# Tuning a nanobody against thioredoxin

The target is thioredoxin from Actinomycetes: MRLELYTSAFCGACHAARGAVAEAVGLVPALEASEKDVAFSPDEAEARGIEATPTILLTDDDGTELFRAAGVPTVPQLLTAVARHLPGS

The starting nanobody, numbered sequentially along its chain: QVQLVESGGALVQPGGSLRLSCAASGFTVSEYFMRWYRQAPGKEREWVATISPYSGRTAYEDSVKGRFTISRDDARNTVYLQMNSLKPEDTAVYYCAKLDFYGYSYRASESWGQGTQVTVSS

Every structure and binding outcome here comes from computation rather than experiment.

## 1. Ala59→Tyr

Problem: Ala59, in the nanobody's CDR2 loop, rests against target Leu27. What happens with Ala59→Tyr?

Solution: The modelled interaction gets weaker, so the starting design remains the current lead. No reliable binding pose emerges, possibly because the ring needs more room than Leu27 leaves.

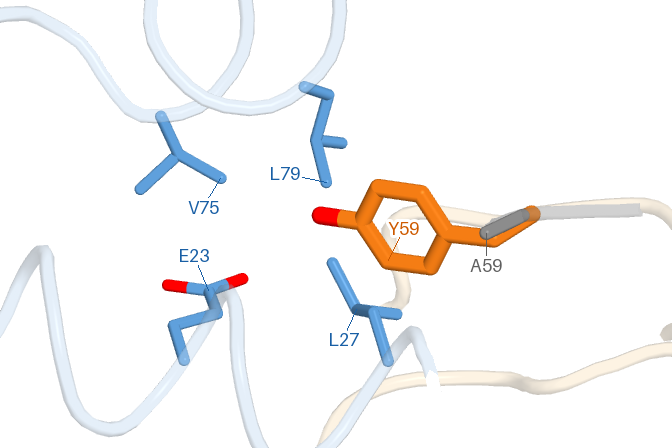
Ala59→Tyr overlaid on the earlier pose, with the old side chain gray, the new one orange, and target Glu23, Leu27, Val75 and Leu79 blue. The close-ups each come from a single predicted structure, whose polar contacts are dashed; only those that persist from model to model count as bonds in the text.

## 2. Ser55→Asp

Problem: Ser55 in CDR2 only grazes target Glu23. How does Ser55→Asp fare?

Solution: Predicted binding weakens, and the mutation is dropped. The pose is uncertain, but repulsion between the new carboxylate and Glu23 is a plausible cause.

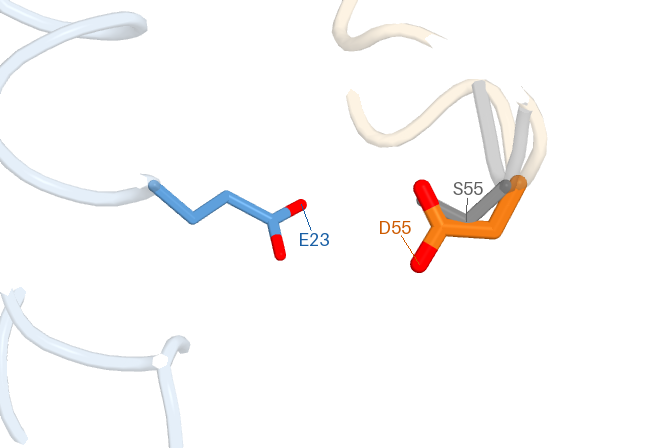
Ser55→Asp overlaid on the earlier pose, beside target Glu23.

## 3. Tyr104→Gly

Problem: Tyr104 in CDR3 lies against Arg18 and Ala22 on a target helix. What does removing its side chain with Tyr104→Gly do?

Solution: The modelled interaction is essentially unchanged, and the current lead stands. Gly104 makes no lasting contact, but binder Tyr106 picks up target Gly26, which may offset the loss.

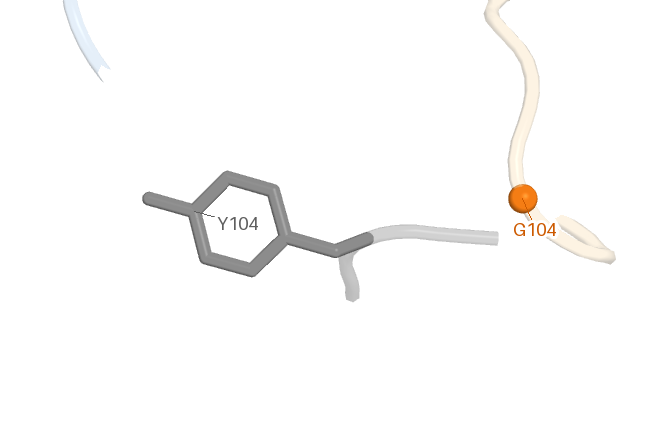
Tyr104→Gly, with the earlier binder overlaid on the new pose.

## 4. Phe33→His

Problem: Phe33 in CDR1 sits against target Glu23, Gly26 and Leu27. How does a smaller, more polar ring, Phe33→His, compare?

Solution: The modelled interaction gets stronger, and this design becomes the current lead. His33 keeps the same neighbours and adds a hydrogen bond to the Glu23 backbone, the likely source of the gain.

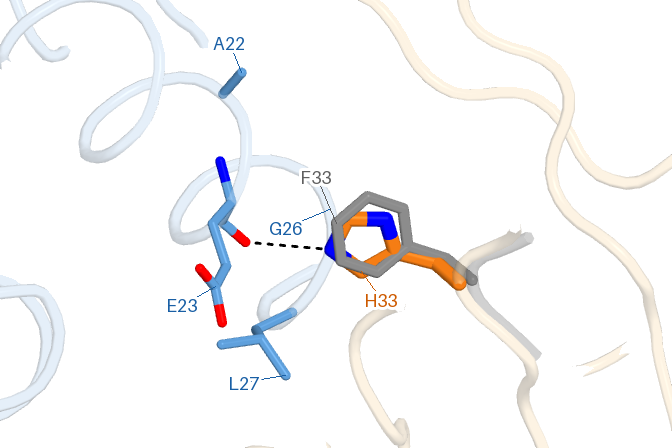
Phe33→His beside target Ala22, Glu23, Gly26 and Leu27.

## 5. Ile51→Pro + Arg57→Glu + Tyr106→Gln

Problem: In CDR2, Ile51 brushes target Leu27, while Arg57 forms a salt bridge with target Glu23 and touches Val75 and Pro76. Tyr106 in CDR3 lies along target Ala22, Val25 and Gly26, hydrogen bonding to the Ala22 backbone. What comes of Ile51→Pro + Arg57→Glu + Tyr106→Gln?

Solution: The modelled interaction gets far weaker, with no dependable pose, and all three are discarded. Proline may distort the backbone, glutamate may repel Glu23, and glutamine gives up aromatic packing, but their effects cannot be separated.

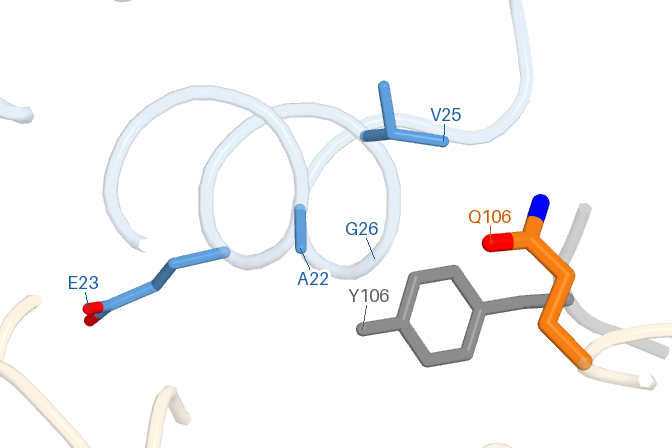
Tyr106→Gln overlaid on the earlier pose, near target Ala22, Glu23, Val25 and Gly26.

## 6. Arg57→Tyr

Problem: Binder Arg57 pairs with target Glu23 and reaches Val75 and Pro76. What happens when Arg57→Tyr trades its charge for a ring?

Solution: A stronger modelled interaction makes this the current lead. Tyr57 touches the same residues, although the salt bridge disappears, as does a hydrogen bond from binder Ser55 to Glu23. The ring probably suits the nonpolar Val75 and Pro76 well enough to outweigh both losses.

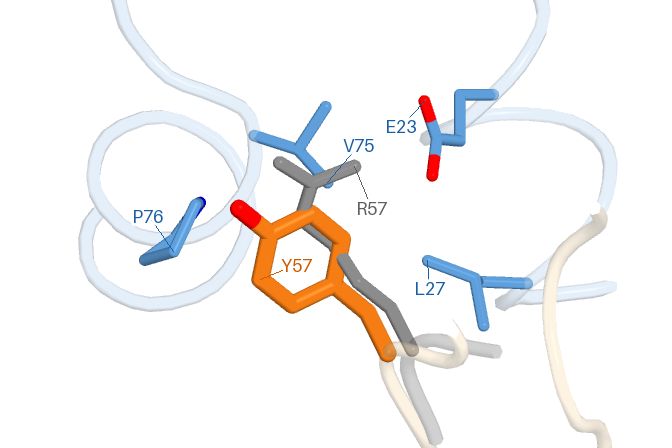
Arg57→Tyr among target Glu23, Leu27, Val75 and Pro76.

## 7. Tyr104→Gly

Problem: In the current lead, binder Tyr104 has no persistent target contact. What does Tyr104→Gly do in this setting?

Solution: This time the modelled interaction gets much weaker, so tyrosine stays. Gly104 also lacks a steady contact, but binder Phe101 loses target Val25 and Gly26, and binder Tyr106 loses Val21. Glycine's flexibility may unsettle CDR3, at a cost that depends on the surrounding sequence.

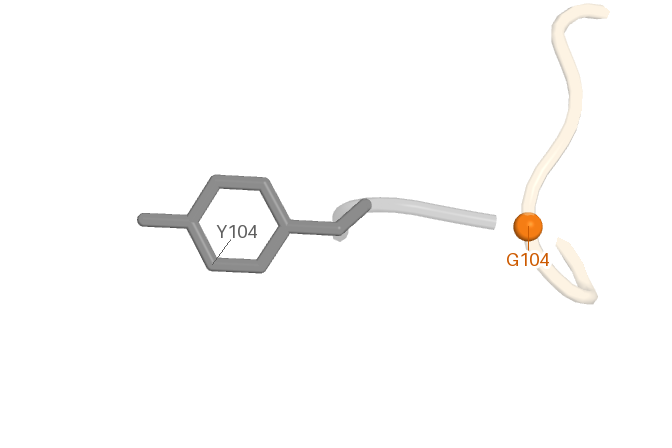
Tyr104→Gly, with the previous binder superimposed on the new pose.

## 8. Ser30→Arg

Problem: Ser30 in CDR1 does not consistently touch the target. Does the longer, charged side chain of Ser30→Arg matter?

Solution: Predicted binding holds level, and the mutation is not kept. Arg30 finds no lasting partner either, which likely explains the indifference.

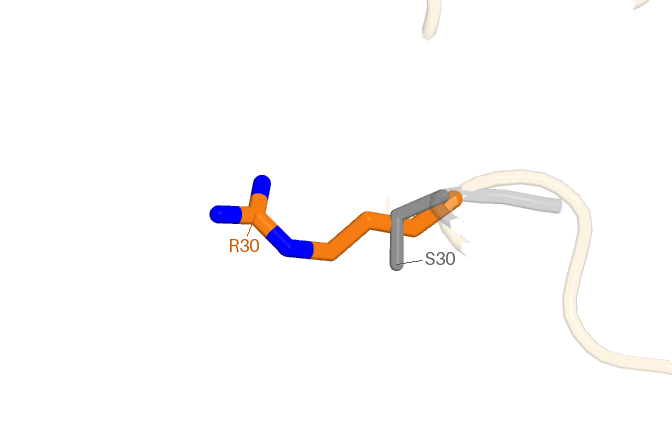
Ser30→Arg, with no target residue close enough to show.

## 9. His33→Asn

Problem: Binder His33 touches target Glu23, Gly26 and Leu27 and hydrogen bonds to the Glu23 backbone. What is the effect of His33→Asn?

Solution: The modelled interaction weakens sharply, and histidine stays. The variant has no trustworthy pose. Asparagine can also form hydrogen bonds, so the ring packing shared by phenylalanine and histidine seems to be what is missing.

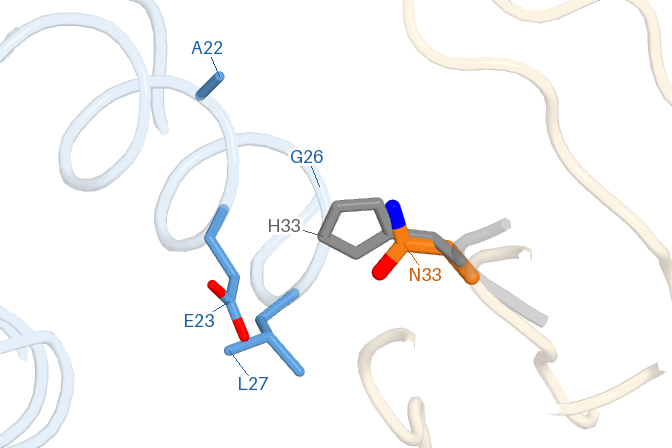
His33→Asn near target Ala22, Glu23, Gly26 and Leu27.

## 10. Tyr106→Leu

Problem: Binder Tyr106 now spans Val21 and Ala22 on the target helix and Ala33 and Ser34 on a strand. How does Tyr106→Leu perform?

Solution: The result is a weaker modelled interaction, so tyrosine is retained. Leu106 reaches the same residues, leaving the drop unexplained by contacts alone. Perhaps a broad, flat ring covers this surface better.

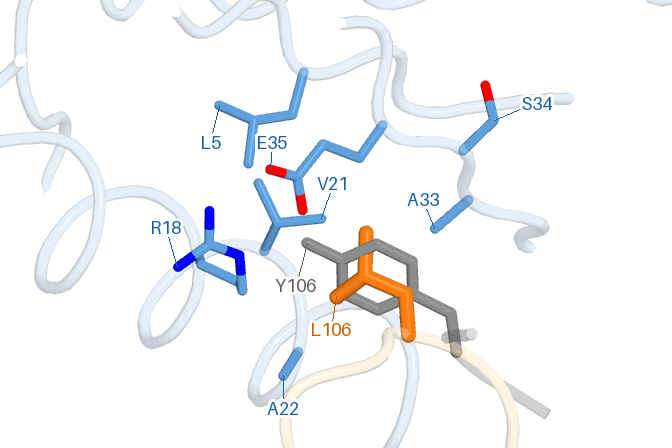
Tyr106→Leu with target residues including Val21, Ala22, Ala33 and Ser34.

## 11. Tyr104→Gly + Ala108→Lys + Glu110→Leu

Problem: Tyr104, Ala108 and Glu110 in CDR3 all lack stable target contacts. What follows from Tyr104→Gly + Ala108→Lys + Glu110→Leu?

Solution: The modelled interaction gets stronger, and all three mutations enter the current lead. Lys108 lies against target Val25 and hydrogen bonds to the backbone of Pro29 and Leu31, while Gly104 and Leu110 stay unengaged. Lysine's amine suits a loop's exposed carbonyls, making it a plausible contributor, but no design tests it alone.

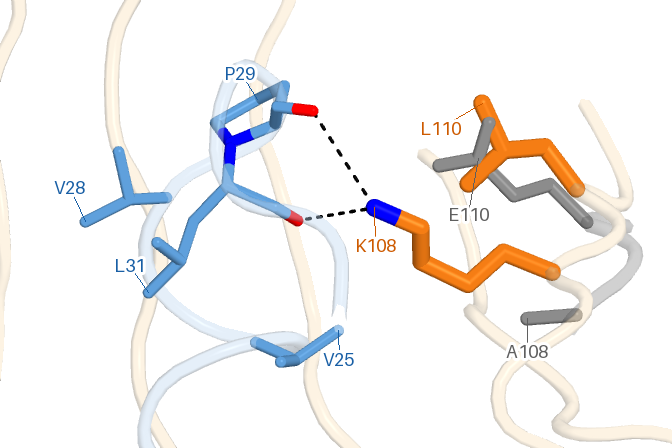
Ala108→Lys + Glu110→Leu with target Val25, Val28, Pro29 and Leu31.

## 12. Thr50→Tyr + Phe101→Val + Tyr106→Leu

Problem: Thr50 in CDR2 touches target Leu27 and hydrogen bonds to its backbone. In CDR3, Phe101 meets target Val25, and Tyr106 bridges the helix and strand. Where does Thr50→Tyr + Phe101→Val + Tyr106→Leu land?

Solution: Predicted binding is far weaker, no convincing pose appears, and the current lead stands. Leu106 was already unfavorable alone. Tyr50 may also crowd Leu27, and Val101 may fall short of Val25, though neither is tested separately.

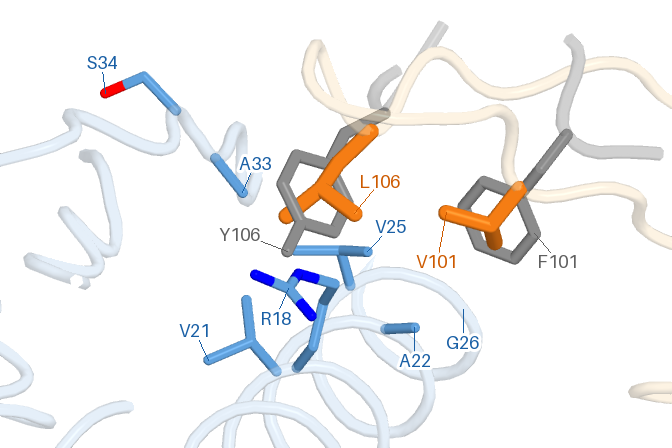
Phe101→Val + Tyr106→Leu with target residues including Val21, Ala22, Val25 and Ala33.

## 13. Tyr102→Glu

Problem: Tyr102 in CDR3 has no regular partner on the target. What does a negative charge, Tyr102→Glu, change?

Solution: Little changes in the modelled interaction, and tyrosine stays. Glu102 is likewise unengaged, suggesting that this side chain contributes little to the interface.

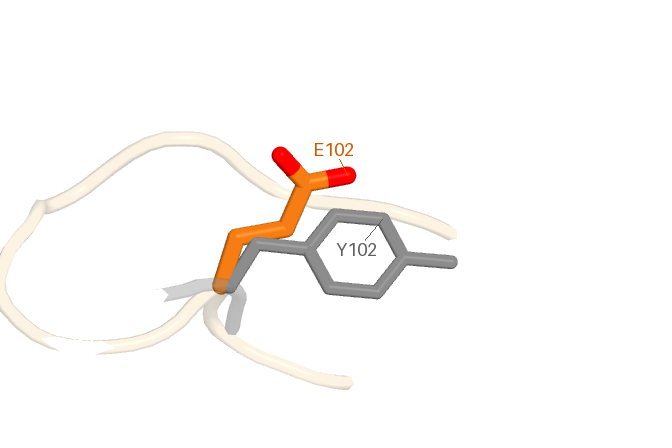
Tyr102→Glu, with no target residue near enough to draw.

## 14. Leu99→Val

Problem: Leu99 in CDR3 leans on target Gly26. What happens when Leu99→Val shortens it?

Solution: The modelled interaction stays about as strong, and leucine is kept. Val99 no longer holds Gly26, and binder Asp62 loses its hydrogen bond to the target Ser89 backbone. New hydrogen bonds may compensate: binder Ser55 to target Glu23, and binder Lys108 to the target Val25 backbone.

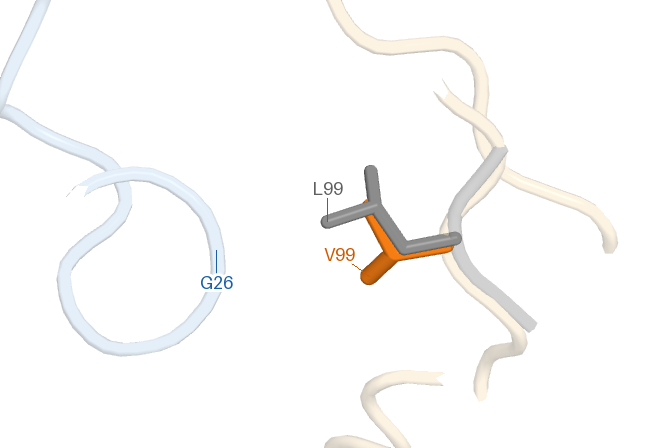
Leu99→Val beside target Gly26.

## 15. Tyr54→Arg

Problem: Tyr54 in CDR2 makes no sustained target contact. How does Tyr54→Arg turn out?

Solution: It is roughly a tie in predicted binding, leaving the current lead in place. Arg54 does not engage the target either, so its charge apparently goes unused.

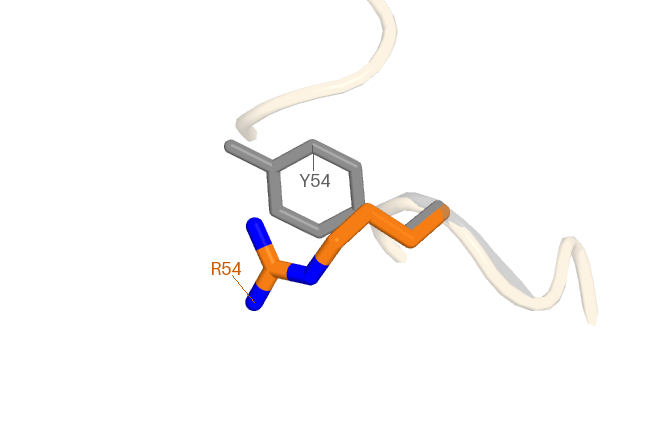
Tyr54→Arg, with no target residue within drawing range.

## 16. Ser55→Tyr + Tyr57→Trp + Phe101→Leu

Problem: Binder Ser55 skims target Glu23, Tyr57 covers target Glu23, Leu27, Val75 and Pro76, and Phe101 meets target Val25. What results from Ser55→Tyr + Tyr57→Trp + Phe101→Leu?

Solution: The modelled interaction gets weaker, and the set is dropped. Tyr55 finds no steady partner, Trp57 loses Glu23, and Leu101 shifts to target Ala22. Binder Lys108 gains a salt bridge with target Glu32, while binder Asp62 loses its hydrogen bond to Ser89. The lost contacts may outweigh the new ones, but no single mutation can be blamed.

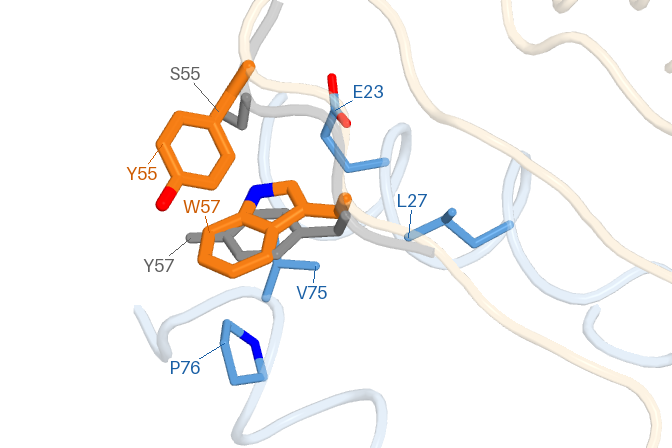
Ser55→Tyr + Tyr57→Trp near target Glu23, Leu27, Val75 and Pro76.

## What this target wants

Design 11 is the overall best, carrying Phe33→His + Arg57→Tyr + Tyr104→Gly + Ala108→Lys + Glu110→Leu. Its modelled interaction is far stronger than the starting design's, and its interface is predicted with confidence.

Final sequence: QVQLVESGGALVQPGGSLRLSCAASGFTVSEYHMRWYRQAPGKEREWVATISPYSGYTAYEDSVKGRFTISRDDARNTVYLQMNSLKPEDTAVYYCAKLDFYGGSYRKSLSWGQGTQVTVSS

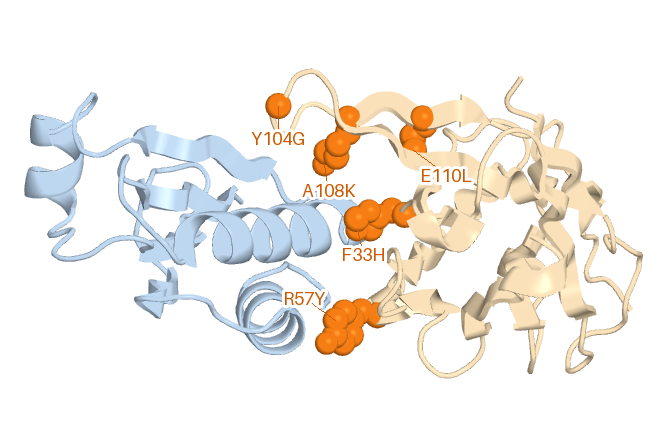
The final complex, with the target pale blue, the binder pale orange and the mutated side chains as orange spheres.

The predictions favor a binder that combines close packing with backbone hydrogen bonds along the target's Val21–Leu31 helix and loop. At binder position 33, that means a ring able to hydrogen bond, with histidine ahead of both phenylalanine and asparagine. Binder Arg35 and Thr50 bond to the backbone of target Gly26 and Leu27, Ser52 bonds to target Glu23, and framework Trp47 rests on target Pro29.

Around this core, the models prefer tyrosine at binder position 57, against target Val75 and Pro76, and at 106, between helix and strand. Binder Lys108 reaches the target loop's backbone, though its predicted benefit appears only alongside Gly104 and Leu110.

The predictions argue against bulk at binder position 59, negative charge at 55 near target Glu23, and removing the rings at 33 or 106. The mutations tried at 30, 54, 99 and 102 make little difference. Glycine at 104 calls for caution, since even a residue without target contacts can alter how its neighbours pack.